Side-Chain Replacements in an Antibody Against a YggL Family Protein

A tryptophan, set in a helix just ahead of a loop bearing an arginine and a proline, marked the antibody's site on a YggL family protein from an unclassified Caballeronia. All structures and outcomes were computed, not measured, with each replacement's effect inferred from confidence in the predicted interface.

The target sequence was: MAKNYNRRQRKKLHLGEFQELVFRARAQLVQALDAEQIDILIDTFLEECVEANGMLVCGGINEDGLAFCVQSERLRGSATDSQREIMRQWLEGRPEFIDIEISALMDGWYGYPDD

The starting antibody Fv was: VH: QVQLQQSDAELVKPGASVKISCKASGYTFTNLNLHWAKQKPEQGLEWIGYIYPGSGKTKYNEKFKGKATLTADKSSSTAYMQLNSLTSEDSAVYFCKRNDPKHWGQGTTLTVSS VL: DIQMTQSPASLSVSVGETVTITCRASENIRNMLAWYQQKQGKSPQLLVYAASRLADGVPSRFSGSGSGTQYSLKINSLQSEDFGSYYCQHYLLDLLTFGGGTRLEIK

Residues were numbered sequentially along each chain, not by an antibody convention.

In the first round, light-chain R30F lowered predicted binding. Arg30, in CDR-L1, had formed a salt bridge with target Asp34, hydrogen-bonded to the Ala32 backbone and rested against Leu33. Phenylalanine could supply neither polar interaction, and the variant could not be docked reliably.

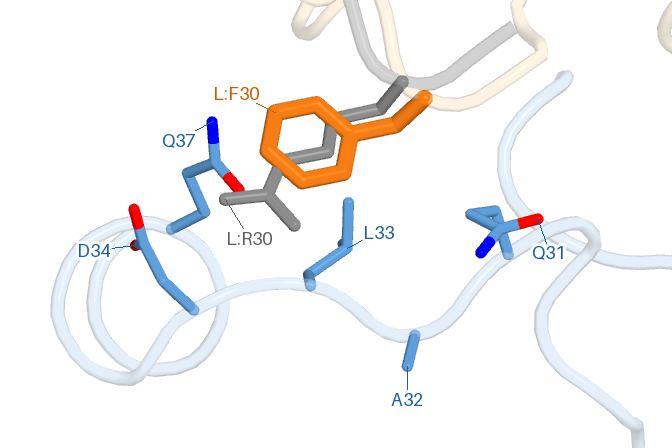
Light-chain R30F near target Ala32, Leu33 and Asp34, with the old side chain gray, the new one orange and target residues blue. Throughout, dashed lines are the polar contacts of just the one model drawn; only those that persist from model to model count as bonds in the text.

Judged against the starting design, light-chain R30S also diminished predicted binding and left the docking uncertain. Serine was polar, but probably too short and lacking the charge to replace arginine at target Asp34.

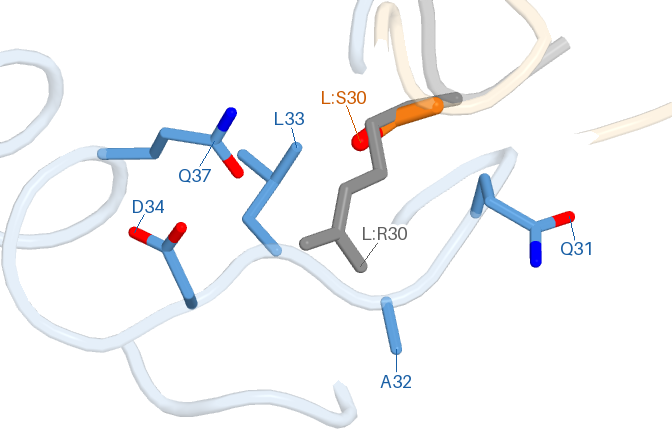
Light-chain R30S near target Ala32, Leu33 and Asp34.

Heavy-chain P101L was predicted to be strongly unfavorable. Pro101, in CDR-H3, had only grazed target Pro95, and the variant gave no dependable model of the complex. So slight a contact explained little; proline's rigid ring may have held the loop in shape.

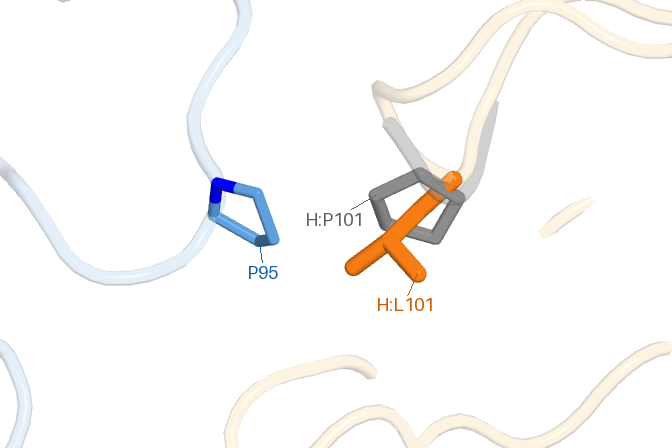
Heavy-chain P101L, laid onto the earlier design's pose, near target Pro95.

As a result of heavy-chain N31V, predicted affinity increased, and the replacement was kept. Asn31, in CDR-H1, had hydrogen-bonded to the backbone of target Ile86 and leaned on Trp90. Valine only brushed Ile86, Gln89 and Trp90. A nonpolar side chain may have suited this largely hydrophobic helical patch, though the contacts alone did not explain the gain.

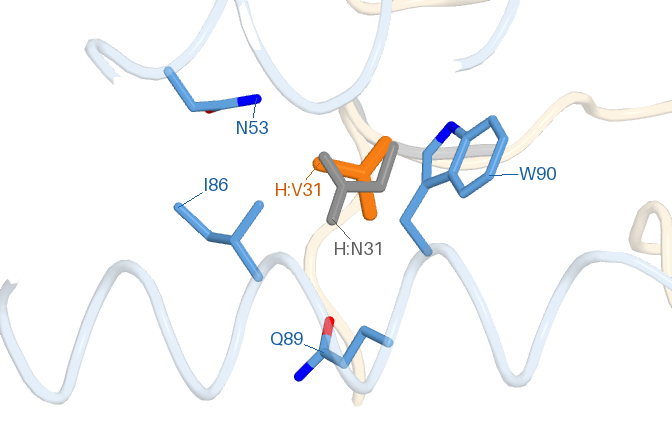
Heavy-chain N31V near target Ile86, Gln89 and Trp90.

The light-chain M32L variant was modelled as a better binder than the best design so far and was carried forward. In CDR-L1, methionine had touched target Val30 and Pro95; leucine touched Val30 and Glu96. Light-chain Arg30 left target Gln31, but heavy-chain Val31 settled against Ile86 and Trp90, and heavy-chain Leu32 reached Trp90. The less flexible leucine perhaps seated the whole antibody better.

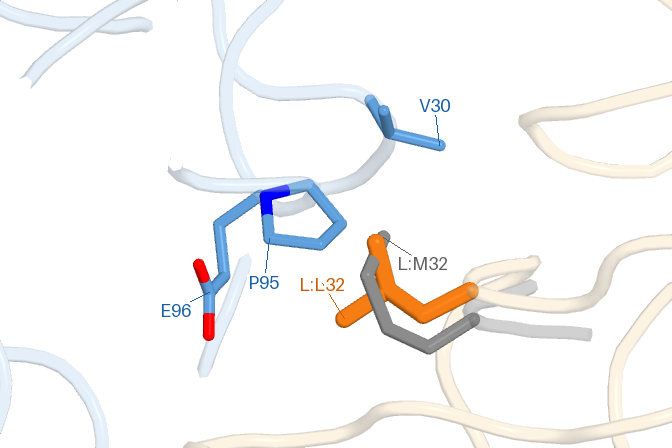
Light-chain M32L near target Val30, Pro95 and Glu96.

With light-chain D94N, affinity was expected to fall. Asp94, in CDR-L3, had formed a salt bridge with target Arg94, despite the like-charged Glu96 nearby. Asparagine offered only a hydrogen bond, suggesting that the attraction had outweighed the repulsion. Heavy-chain Pro101 gained contact with target Pro95, but heavy-chain Val31 lost Gln89 and Trp90, and heavy-chain Asp100 lost its backbone bond to Gly93.

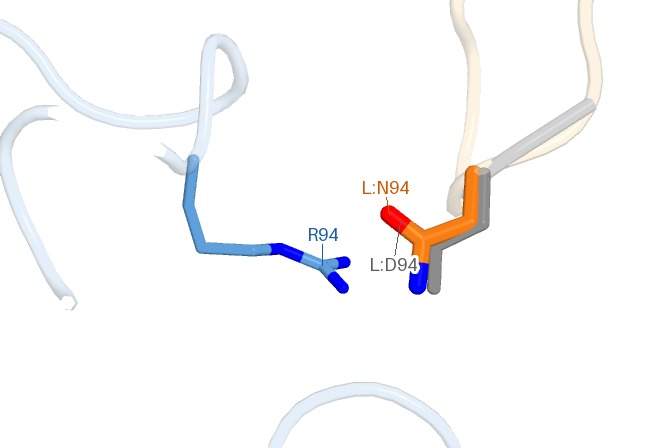
Light-chain D94N near target Arg94.

Predicted binding stayed about level given heavy-chain Y52N, so tyrosine remained. In CDR-H2, it had lain against target Glu48 and hydrogen-bonded to its backbone. Asparagine scarcely reached Glu48, which now lay near the like-charged light-chain Asp94. The tyrosine contacts therefore seemed dispensable.

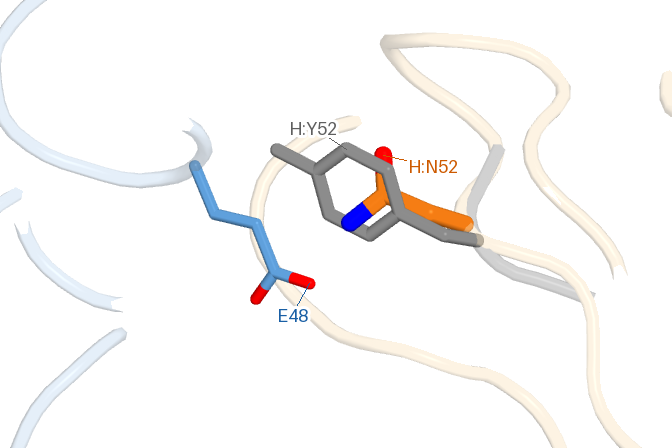
Heavy-chain Y52N near target Glu48.

Compared with the best design so far, heavy-chain D100G greatly diminished predicted binding. Asp100, in CDR-H3, had nestled against target Gly93, backbone hydrogen-bonded to backbone. Glycine kept the bond but lost the packing. That seemed a small loss for so large an effect, and added loop flexibility may have contributed.

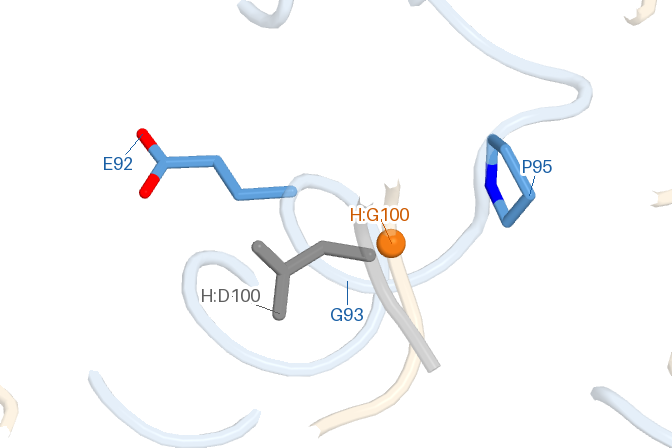
Heavy-chain D100G near target Glu92, Gly93 and Pro95.

Light-chain L93I was unfavorable for predicted binding. Leu93, in CDR-L3, had fitted against Gln37, Ile40 and Leu41 on a target helix while its backbone hydrogen-bonded to Glu96. Isoleucine still touched Gln37, Ile40 and Glu96, but lost Leu41 and the hydrogen bond. Branching nearer the backbone probably altered the fit.

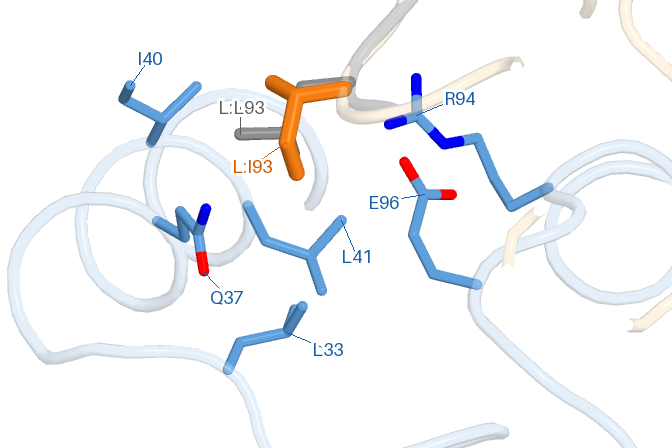
Light-chain L93I near target Gln37, Ile40, Leu41 and Glu96.

Following heavy-chain V31G, computed affinity decreased sharply. Valine had by then covered target Ile86, Gln89 and Trp90, whereas glycine made only glancing contact with Glu48 and Trp90. Together with valine's advantage over asparagine, this suggested a need for some nonpolar bulk.

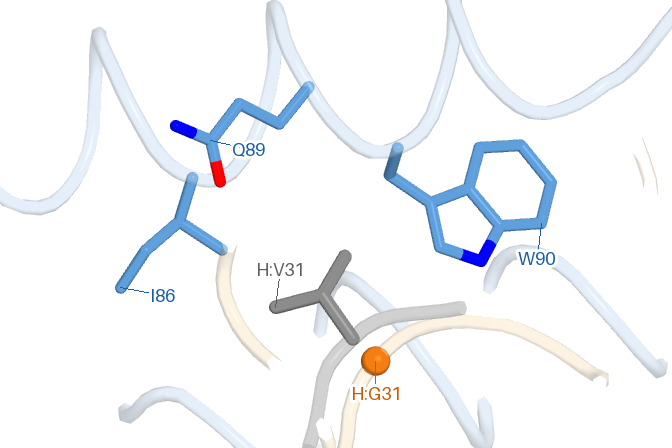
Heavy-chain V31G near target Ile86, Gln89 and Trp90.

The light-chain R30H variant was predicted to be a worse binder than the best design so far. Histidine preserved arginine's contacts with target Ala32 and Leu33 and added a hydrogen bond to Gln37, but the Asp34 salt bridge disappeared, as did heavy-chain Val31's contact with Gln89. Like phenylalanine and serine, histidine lacked a long, reliably positive side chain, the likely common cause.

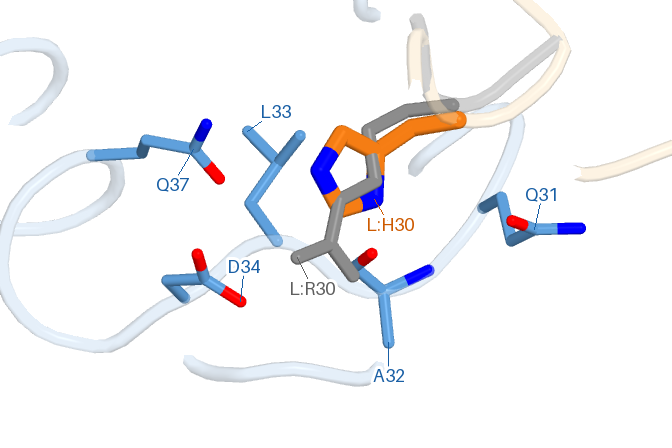
Light-chain R30H near target Ala32, Leu33, Asp34 and Gln37.

When the binder carried heavy-chain L32N, its predicted affinity rose, and this became the best design so far. Leu32, in CDR-H1, had pressed against target Trp90 and Gly93; asparagine merely skimmed Gly93. Heavy-chain Val31 also lost Ile86, and heavy-chain Asp100 lost its contacts with Gly93. These losses left the improvement unexplained.

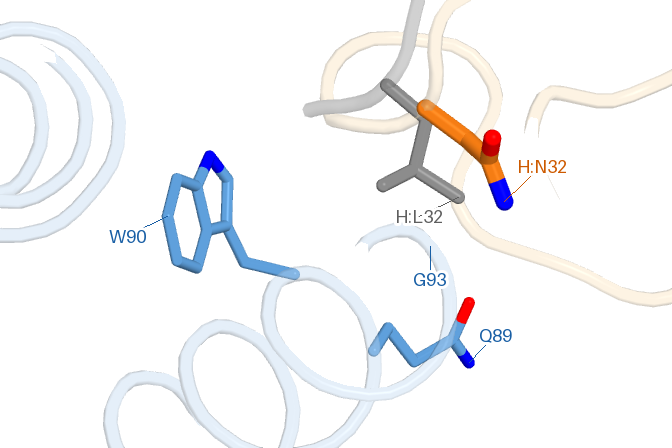
Heavy-chain L32N near target Trp90 and Gly93.

Given light-chain D94E, predicted binding stayed roughly level, and aspartate was retained. Glutamate kept the salt bridge to target Arg94 and lay along that residue, exchanging the like-charged neighbor Glu96 for Glu48. Elsewhere, heavy-chain Lys57 paired with target Glu48, heavy-chain Pro101 met Pro95, and light-chain Arg30 hydrogen-bonded to Gln37, without net benefit. Charge apparently mattered more here than length.

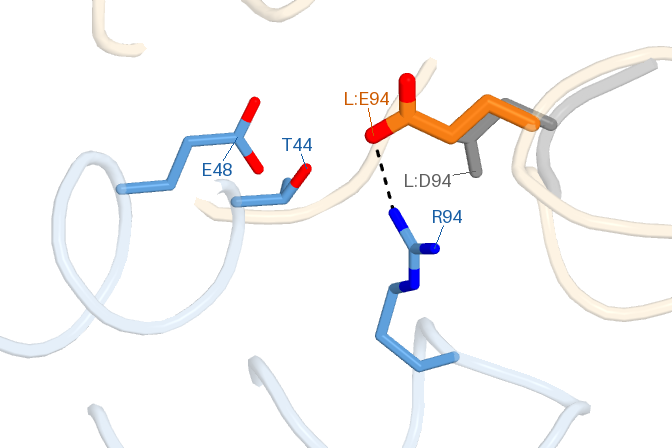
Light-chain D94E near target Glu48 and Arg94.

Against the best design so far, light-chain N31G conferred little change in predicted binding and was not adopted. Asn31, in CDR-L1, had touched and hydrogen-bonded to target Gln31; glycine hardly met Val30 or Gln31. The bond may have been worth little, as is common where water competes for polar groups.

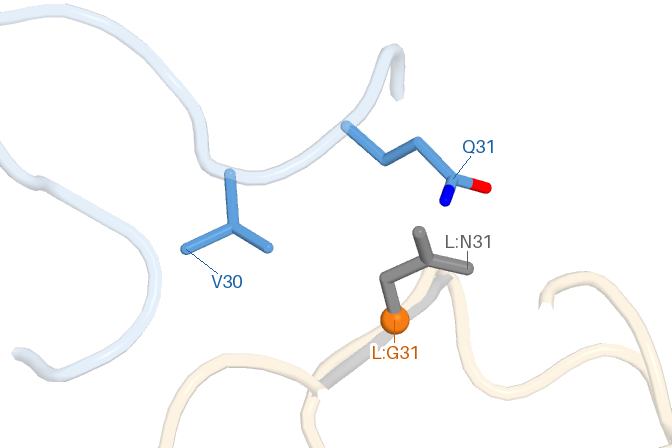
Light-chain N31G near target Val30 and Gln31.

Light-chain L32F was computed to be unfavorable. Leucine had contacted target Val30 and Glu96; phenylalanine kept Glu96 but traded Val30 for Gln31 and Leu33. Although light-chain Leu93 regained target Leu41, hydrogen bonds vanished from heavy-chain Thr28 to Gln89, heavy-chain Asn99 to Gly93, and light-chain Arg30 to Ala32. The bulky ring probably shifted both chains.

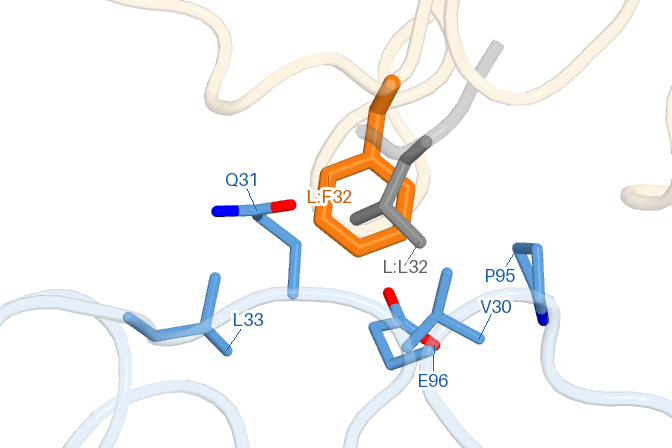
Light-chain L32F near target Val30, Gln31, Leu33 and Glu96.

After heavy-chain T28V, predicted affinity held about steady, and threonine stayed. Thr28, in CDR-H1, had hydrogen-bonded to target Gln89 through both backbone and side chain. The similarly shaped valine kept the backbone bond and lay against Gln89, so the hydroxyl appeared unnecessary.

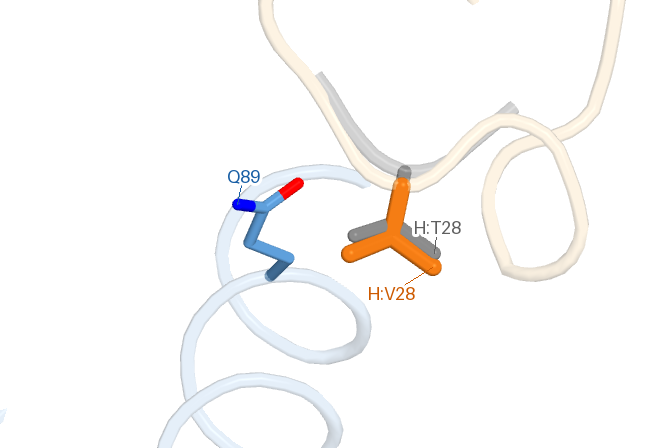
Heavy-chain T28V near target Gln89.

The best design overall combined heavy-chain N31V and L32N with light-chain M32L. It was predicted to bind far better than the starting design, through a confidently modelled interface.

Its sequence was: VH: QVQLQQSDAELVKPGASVKISCKASGYTFTVNNLHWAKQKPEQGLEWIGYIYPGSGKTKYNEKFKGKATLTADKSSSTAYMQLNSLTSEDSAVYFCKRNDPKHWGQGTTLTVSS VL: DIQMTQSPASLSVSVGETVTITCRASENIRNLLAWYQQKQGKSPQLLVYAASRLADGVPSRFSGSGSGTQYSLKINSLQSEDFGSYYCQHYLLDLLTFGGGTRLEIK

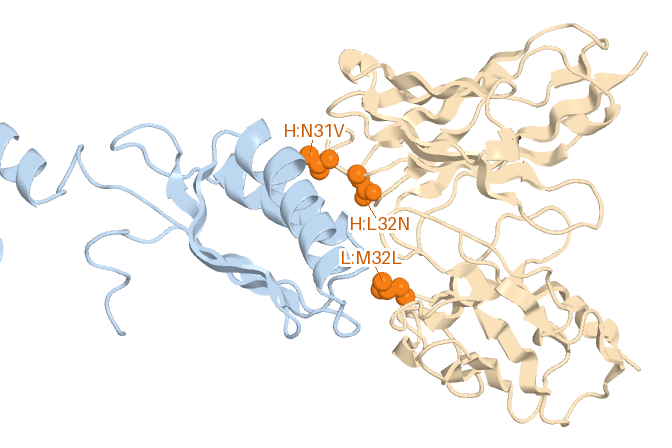
The final complex, with the target pale blue, the binder pale orange and side chains differing from the start as orange spheres.

For this target, the predictions favored two charge pairs: light-chain Arg30 with target Asp34, and an aspartate or glutamate at light-chain position 94 with target Arg94. They also favored moderately sized aliphatic side chains: heavy-chain Val31 against target Gln89 and Trp90, light-chain Leu32 against Val30 and Glu96, and light-chain Leu93 against Gln37 and Ile40. Heavy-chain Asp100 and Pro101 were best preserved, possibly for loop shape, and asparagine was preferred to leucine at heavy-chain position 32 for reasons that remained unclear. Heavy-chain positions 28 and 52 and light-chain position 31 tolerated the replacements tried. The predictions argued against neutralizing either charged anchor, using glycine at heavy-chain position 31 or 100, or placing phenylalanine at light-chain position 32 or isoleucine at light-chain position 93.